# Changing an antibody Fv against an adenosine deaminase DRBM domain

The target is the DRBM domain of human double-stranded RNA-specific adenosine deaminase.

Target sequence: NPVGGLLEYARSHGFAAEFKLVDQSGPPHEPKFVYQAKVGGRWFPAVCAHSKKQGKQEAADAALRVLIG

Starting Fv, with heavy (HC) and light (LC) chains each numbered sequentially: VH: EVQLLESGGGLVQPGGSLRLSCAASGFTFSSFEMSWVRQAPGKGLEWVSSISSSSIFIYYADSVKGRFTISRDNSKNTLYLQMNSLRAEDTAVYYCARFLRYEPLDLKNEPVWGQGTTVTVSS VL: QAVLTQPASLSASPGASASLTCTLRSGISSYVPIYYWYQQKPGSPPQYLLRYFSDSHKQQGSGVPSRFSGSKDASANAGILLISGLQSEDEADYYCMIGYLASTVFGGGTKLTVL

Backbone model:
Amino acid sequence: NPVGGLLEYARSHGFAAEFKLVDQSGPPHEPKFVYQAKVGGRWFPAVCAHSKKQGKQEAADAALRVLIG
Amino acid sequence: EVQLLESGGGLVQPGGSLRLSCAASGFTFSSFEMSWVRQAPGKGLEWVSSISSSSIFIYYADSVKGRFTISRDNSKNTLYLQMNSLRAEDTAVYYCARFLRYEPLDLKNEPVWGQGTTVTVSS
Amino acid sequence: QAVLTQPASLSASPGASASLTCTLRSGISSYVPIYYWYQQKPGSPPQYLLRYFSDSHKQQGSGVPSRFSGSKDASANAGILLISGLQSEDEADYYCMIGYLASTVFGGGTKLTVL
Repeated sequence: NPVGGLLEYARSHGFAAEFKLVDQSGPPHEPKFVYQAKVGGRWFPAVCAHSKKQGKQEAADAALRVLIG
Repeated sequence: EVQLLESGGGLVQPGGSLRLSCAASGFTFSSFEMSWVRQAPGKGLEWVSSISSSSIFIYYADSVKGRFTISRDNSKNTLYLQMNSLRAEDTAVYYCARFLRYEPLDLKNEPVWGQGTTVTVSS
Repeated sequence: QAVLTQPASLSASPGASASLTCTLRSGISSYVPIYYWYQQKPGSPPQYLLRYFSDSHKQQGSGVPSRFSGSKDASANAGILLISGLQSEDEADYYCMIGYLASTVFGGGTKLTVL
């Protein structure tokens, strides 16, 4: 849902949007993934999650909080 | 050489107004978010306001919201801060700054501070 | 809402090391900040020292001696500025900073005294 929201925001403003895996750590049974969204060439806050899917969702949510409030 | 030079500080009475300017050189001003930060005598650093490269996104600290207006003129490489309804607690050195807050992968640019301009609000 | 907390003062001997902490309390538990560090001497503007996101993503400021380094303490949710081989000119105020959502947050600053 947040990923879809961010992609729609980017599309409506003519921006490219992408998600970057910036860091990965932790043991195999407790992995940590750090993601950032990049929209229109601008980076947004980094977030940490235990799965790549959740990392993208939380990075999108953080970006939307900056863009929309 | 990246440089930021503030001007426009001075002595003003409470309720008065003042406009600060920051001249930028040595970088593509229109590509960067710019900020104002202040420091009251003997106190720490306090973020005041930031403005995006195209002026589309503008942010203020709660302490100045409604009284201060940040703006920029990219054709003149100049950042501005219009300060209205000034109070004694606005007394501070005001710094112009370029921050790179969310760019962990871009290591070619670094934060830059100006020299500061002093604003004194007293009766 | 985010708050960065730094101890108000710290003392250390010439030649020793000082570890300056910057503890983050925020409403977003998954947030991973970039910690920025600035040095300020009396009568001067702050000067950029370094920033630290991870060992793979960090930057030493131009002209900043290698005895200054950054790290994180994940268990304490804190950024750390380490100054090794302390010299008398390192006596200064040190501020940490992060971006947080739309705003910028500074710590309260640490006065480092070199005895």

All structures and outcomes here are computed predictions, untested by experiment.

## 1. HC Y102F, HC P104Y and LC Y31T

This mutant removes a hydroxyl and a rigid proline from CDR-H3 and shrinks an aromatic residue in CDR-L1. The starting design has no reliable placement on the target, so its contacts are unknown. The mutant ranks lower. Its placement is also uncertain, leaving the drop unexplained.

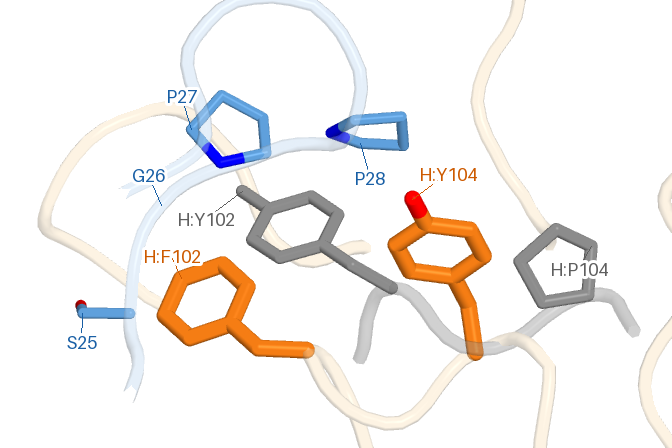
HC Y102F and P104Y near target Ser25 to Pro28, with the old binder overlaid on the new pose (old side chains gray, new orange, target blue). In every panel, a dashed line is a polar contact in that particular model; a bond that most other predictions lack is treated as absent in the text.

## 2. HC E103Y, HC P104H and LC S30K

Aromatic rings replace HC Glu103 and Pro104, and LC Ser30 becomes lysine. The mutant scores about level with the start and is set aside. LC Lys30 forms a salt bridge with target Glu58 and a backbone hydrogen bond with Cys48. HC His104 hydrogen-bonds to target Gln36, while HC Tyr103 grazes target Arg42 and Trp43. Plausible contacts alone do not ensure a gain.

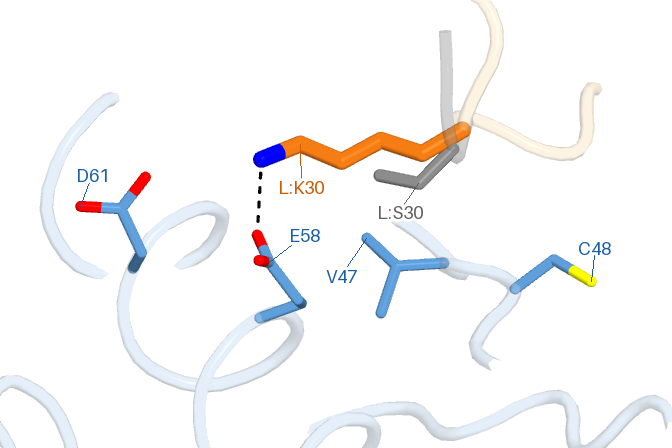
LC S30K near target Val47, Cys48, Glu58 and Asp61.

## 3. HC E103T, LC S30G and LC A102S

HC Glu103 loses its charge, LC Ser30 loses its side chain, and LC Ala102 gains a hydroxyl. Predicted affinity falls relative to the start, with no dependable pose to show why.

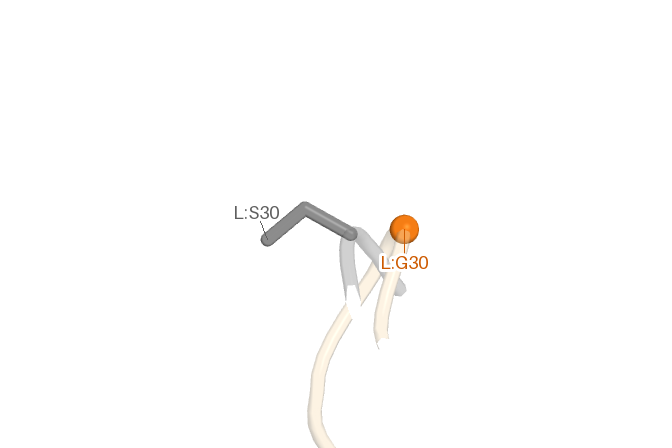
LC S30G, with the old binder overlaid on the new pose and no target residue nearby.

## 4. LC V32N

A polar amide replaces hydrophobic LC Val32 in CDR-L1. The mutant scores below the start. Its contacts are unresolved, though the position may prefer a nonpolar side chain.

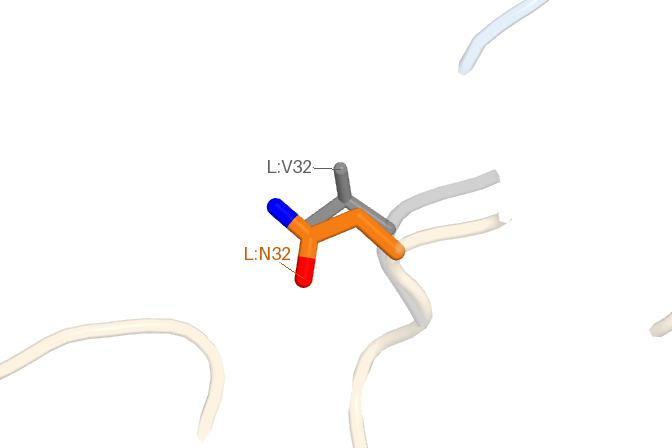
LC V32N, with the old binder overlaid on the new pose and no target residue in range.

## 5. LC S30E, V32I and F53V

CDR-L1 gains an acid and a slightly longer hydrophobic side chain, while CDR-L2 loses a ring. Together these changes are predicted to be damaging. Without a trustworthy pose, none can be singled out.

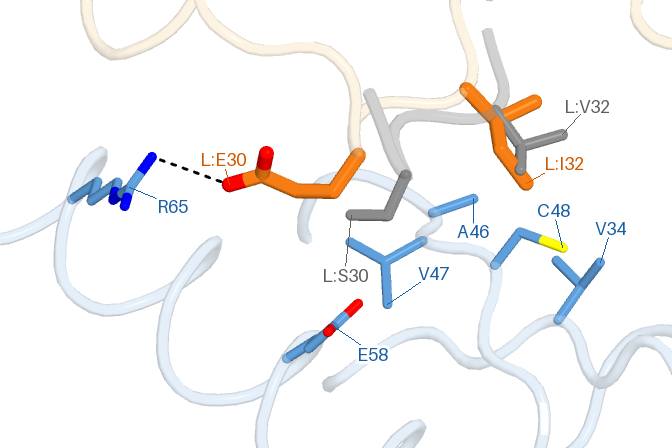
LC V32I and S30E near target Ala46, Val47, Cys48 and Glu58.

## 6. LC Y31W

LC Tyr31 becomes the larger tryptophan. The change is predicted to be tolerated without benefit, and the placement remains uncertain. The start is still the best design so far.

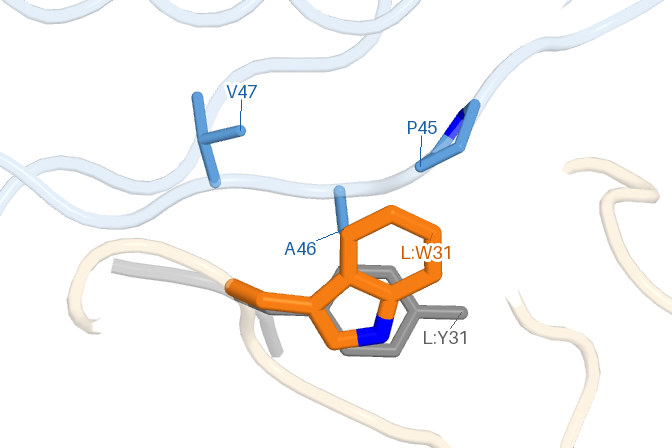
LC Y31W beside target Pro45, Ala46 and Val47.

## 7. HC E103N

HC Glu103 in CDR-H3 becomes a shorter, neutral amide. Predicted affinity rises, making this the best design so far. The Fv now adopts a credible pose, with HC Asn103 against target Trp43. Asparagine probably costs less to shield from water beside that ring than a carboxylate does. Mutants 2 and 3 also remove the charge, without a gain, but use different residues and carry other changes.

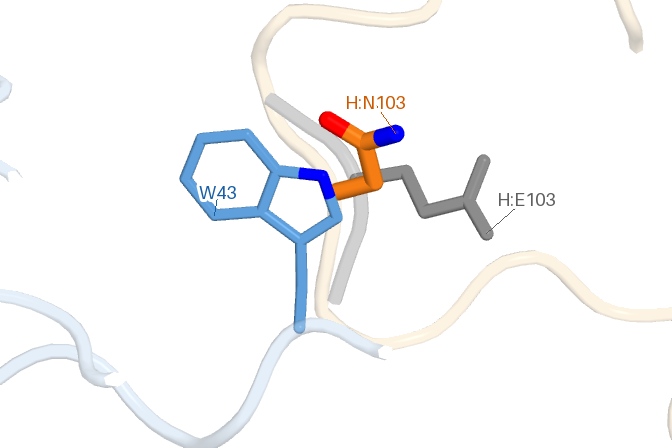
HC E103N beside target Trp43.

## 8. HC Y102V

Valine replaces HC Tyr102, which lies against target Trp43, Phe44 and Pro45 and hydrogen-bonds through its backbone to Gln36. The mutant ranks lower than mutant 7 and loses its defined pose. A short, branched side chain probably cannot cover this ring-rich patch.

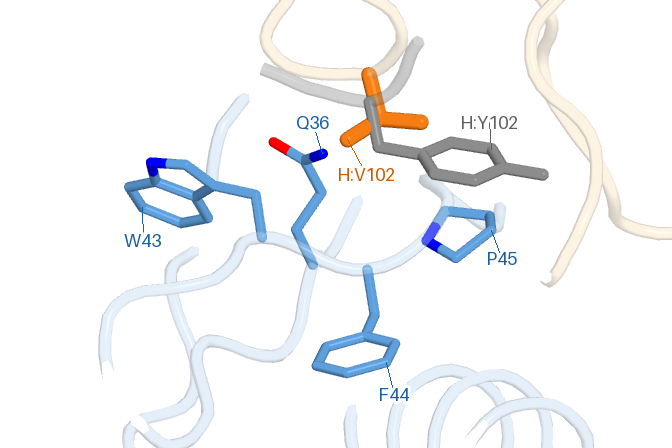
HC Y102V near target Gln36, Trp43, Phe44 and Pro45.

## 9. HC Y102L

Leucine replaces the same tyrosine on the target's Trp43 to Pro45 patch. This is probably a poorer predicted binder, so mutant 7 stays. HC Leu102 keeps the contacts with target Gln36, Phe44 and Pro45 but misses Trp43. Contacts also shift elsewhere, yet both substitutions suggest that the broad ring fits better.

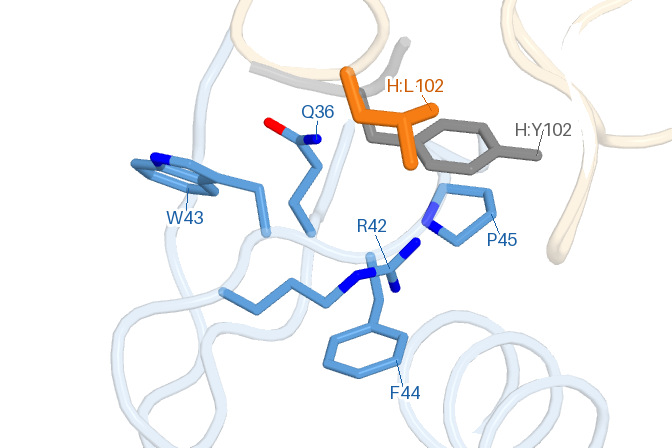
HC Y102L near target Gln36 and Arg42 to Pro45.

## 10. LC L101M

LC Leu101 in CDR-L3, which rests on target Arg65, becomes methionine. The mutant scores below the best design so far. Methionine still reaches that arginine, while LC Phe53 loses target Val34 and HC Phe57 gains target Tyr9. The contacts offer no clear explanation.

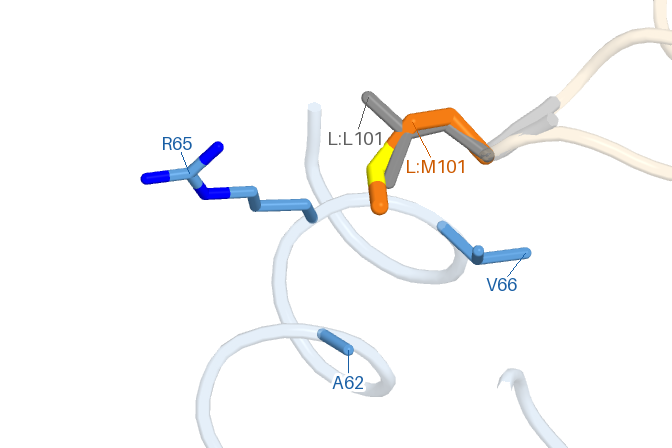
LC L101M near target Ala62, Arg65 and Val66.

## 11. HC F57W, HC L105W and LC V32I

Three side chains grow: HC Phe57 on target Leu67, HC Leu105 on target Trp43, and LC Val32 along target Ala46 to Cys48. The mutant ranks higher and becomes the best design so far.

HC Trp57 in CDR-H2 keeps target Leu67, adds Phe15 and Arg42, and hydrogen-bonds to Tyr9. HC Trp105 adds a hydrogen bond to target Gln36, while HC Tyr102 moves its backbone bond from target Gln36 to Trp43. LC Ile32 preserves valine's contacts. Tryptophan's larger surface and NH donor may help, but this mutant alone cannot assign credit.

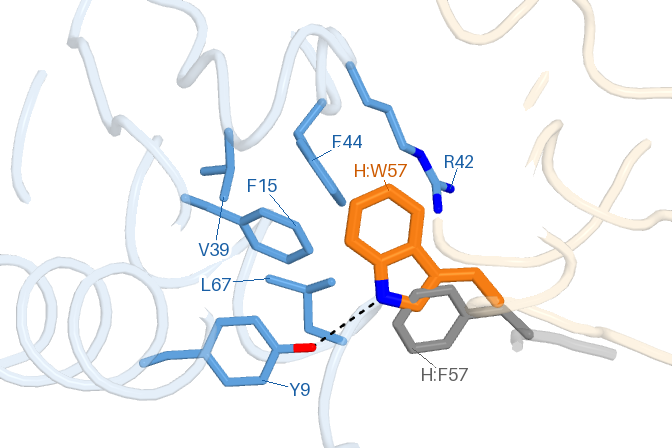
HC F57W among target Tyr9, Phe15, Arg42 and Leu67.

## 12. HC W57F and LC I32V

HC Trp57, touching target Tyr9, Phe15, Arg42 and Leu67, reverts along with LC Ile32 on the target's Ala46 strand. Predicted affinity falls. HC Phe57 retains only target Leu67, and HC Tyr59 loses its hydrogen bond to target Arg42. LC Val32 holds the strand, so the missing indole is the likelier cause.

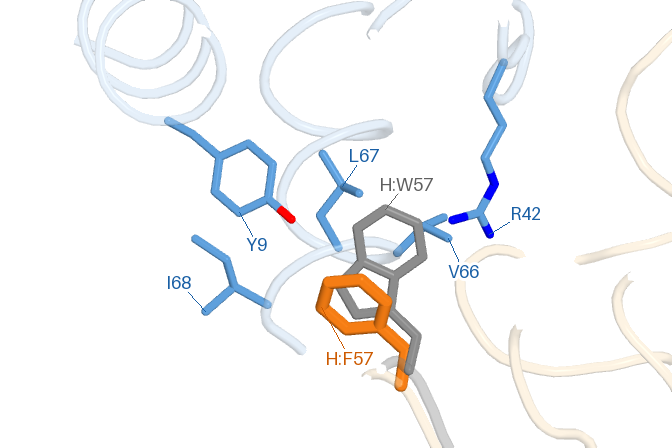
HC W57F near target Tyr9, Arg42 and Leu67, with the old binder overlaid on the new pose.

## 13. HC I56R, W57F and W105L

Arginine replaces HC Ile56, which touches target Phe15, and the tryptophans bonded to target Tyr9 and Gln36 revert. The mutant scores far below mutant 11. HC Arg56 reaches the backbone of target His13, but both tryptophan hydrogen bonds disappear. Placing a charge beside target Phe15 may add to the cost.

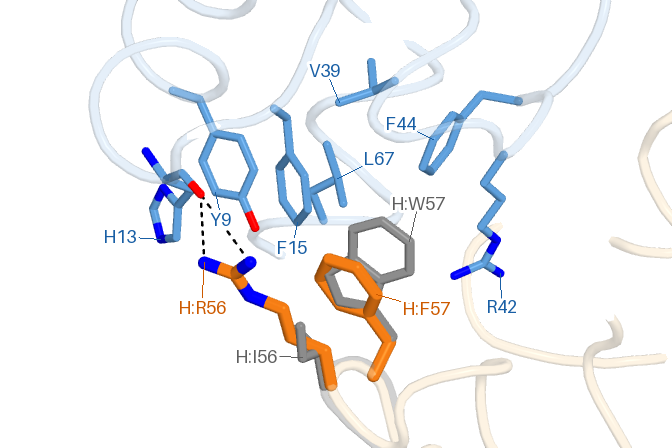
HC W57F and I56R near target Tyr9, His13, Phe15 and Leu67.

## 14. HC W57F and W105D

HC Trp57 again reverts, and aspartate replaces HC Trp105, which contacts target Gln36 and Trp43. This is a far poorer predicted binder, with no reliable placement. An acid beside target Trp43 may compound the loss of HC Trp57, echoing mutant 7.

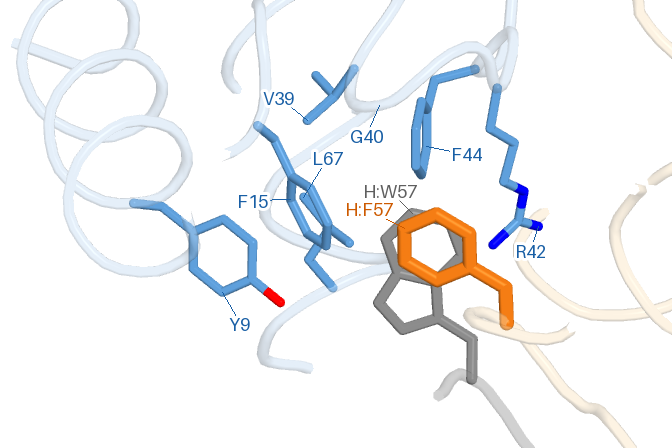
HC W57F near target Tyr9, Phe15, Arg42 and Leu67.

## 15. HC W57F, LC G99D and LC A102S

The same reversion accompanies changes to LC Gly99, which has no consistent target contact, and LC Ala102, which brushes target Val66. The mutant ranks lower, leaving mutant 11 in place. Neither LC residue gains contacts. HC Phe57 keeps its packing but cannot hydrogen-bond to target Tyr9, which may explain part of the drop.

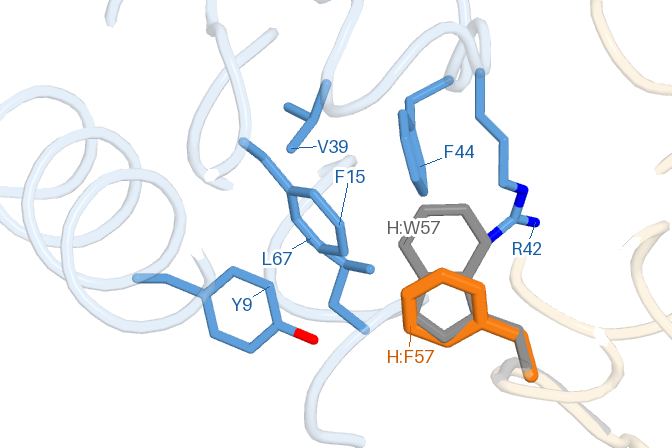
HC W57F among target Tyr9, Phe15, Arg42 and Leu67.

## 16. HC W105L and LC I32V

HC Trp105, on target Gln36 and Trp43, reverts together with LC Ile32, on target Ala46 to Cys48. The mutant scores above mutant 11 and is carried forward. HC Leu105 still touches target Trp43, and LC Val32 keeps the strand contacts. HC Tyr102 regains target Gln36 and its packing against Trp43 and Phe44, perhaps because the loop is less crowded.

This design differs from mutant 7 only by HC F57W, which isolates that change as advantageous in the predictions.

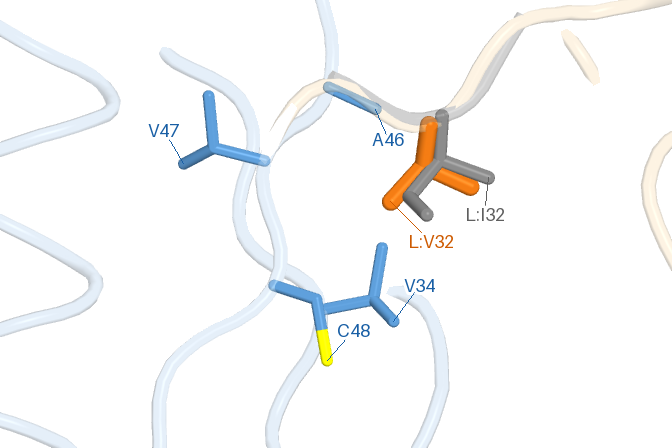
LC I32V near target Val34, Ala46, Val47 and Cys48.

## 17. HC P104V

Valine replaces HC Pro104, which sits against target Gln36. Predicted affinity is essentially unchanged, so proline stays. HC Val104 adds target Val22, but HC Asn103 and Leu105 leave target Trp43. The gains and losses plausibly cancel.

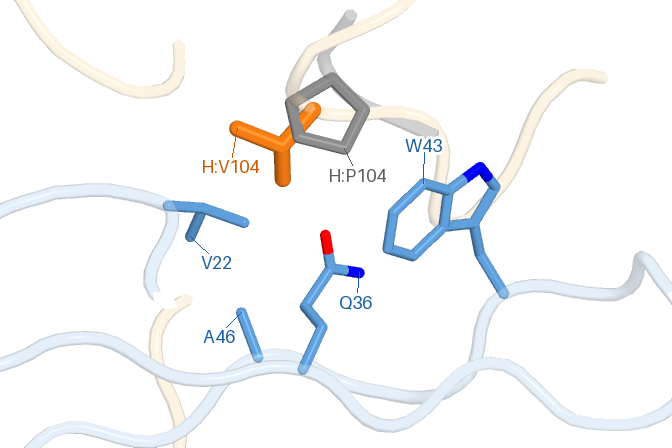
HC P104V near target Val22, Gln36, Trp43 and Ala46.

## 18. LC I28K and V32D

Charges replace LC Ile28, which skims target Arg65, and LC Val32, which lies along target Ala46 to Cys48. The pair is predicted to be severely damaging, and the pose becomes uncertain. Burying aspartate against a nonpolar strand is a likely cause, consistent with mutant 4, although the lysine may contribute.

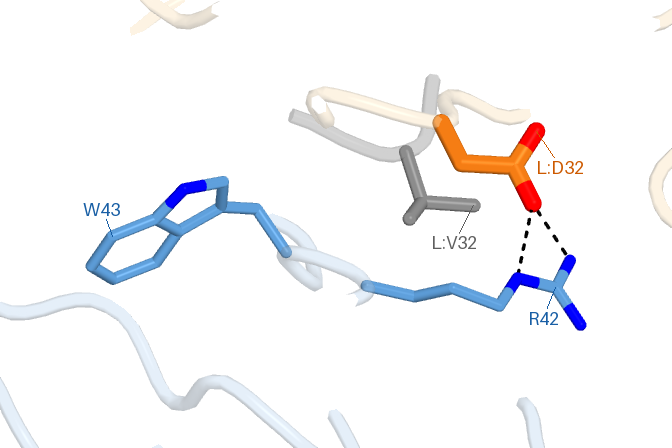
LC V32D near target Arg42 and Trp43, with the old binder overlaid on the new pose.

## 19. LC I28Y

Tyrosine replaces LC Ile28 at its glancing contact with target Arg65. The mutant ranks about level with mutant 16 and is not kept. LC Tyr28 meets target Val47, Ala62 and Arg65 and hydrogen-bonds to the Glu58 backbone. Why these extra contacts bring no gain is unclear.

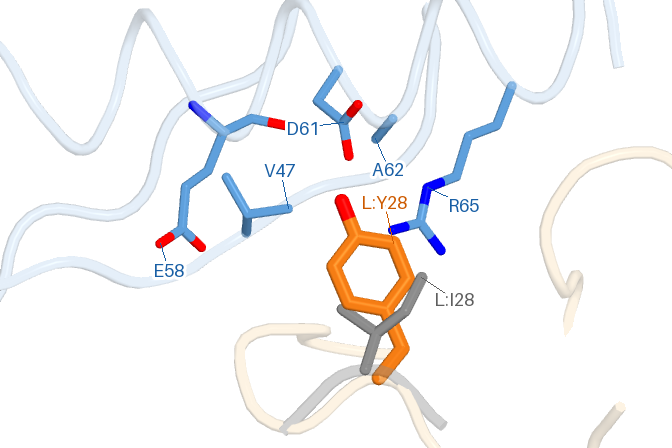
LC I28Y near target Val47, Glu58, Ala62 and Arg65.

## What the predictions favor

The best design overall is mutant 16, carrying HC E103N and HC F57W: VH: EVQLLESGGGLVQPGGSLRLSCAASGFTFSSFEMSWVRQAPGKGLEWVSSISSSSIWIYYADSVKGRFTISRDNSKNTLYLQMNSLRAEDTAVYYCARFLRYNPLDLKNEPVWGQGTTVTVSS VL: QAVLTQPASLSASPGASASLTCTLRSGISSYVPIYYWYQQKPGSPPQYLLRYFSDSHKQQGSGVPSRFSGSKDASANAGILLISGLQSEDEADYYCMIGYLASTVFGGGTKLTVL

It ranks far higher than the start, and its interface is predicted with moderate confidence.

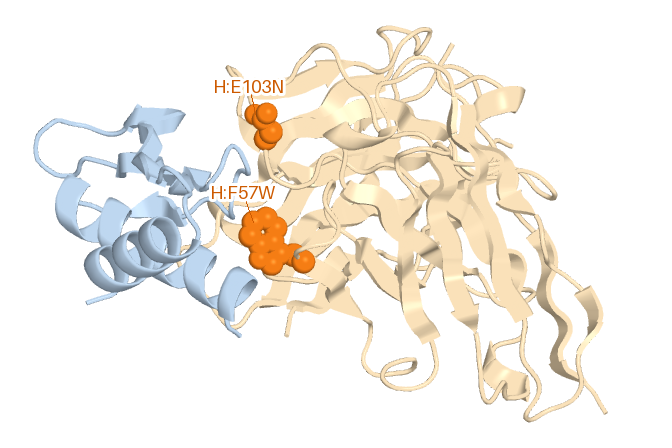
The final complex, with the target pale blue, the binder pale orange and the changed side chains as orange spheres.

The predictions favor two aromatic anchors. Tryptophan at HC 57 covers target Phe15, Arg42 and Leu67 while hydrogen-bonding to Tyr9, and tyrosine at HC 102 spans target Trp43 to Pro45. Neutral HC Asn103 and hydrophobic HC Leu105 also meet target Trp43. HC Tyr59, never varied, adds hydrogen bonds to target Arg42 and the Val66 backbone.

On the light chain, they favor a compact nonpolar residue at LC 32, whose backbone pairs with target Ala46, and leucine over methionine at LC 101, against target Arg65. LC Ser30 extends the backbone pairing to target Cys48, and LC Phe53 covers target Val22, Val34 and Ala46. Valine at HC 104 and tyrosine at LC 28 are tolerated without gain.

The predictions disfavor smaller side chains at either anchor, polar residues at LC 32 and, probably, acids facing target Trp43.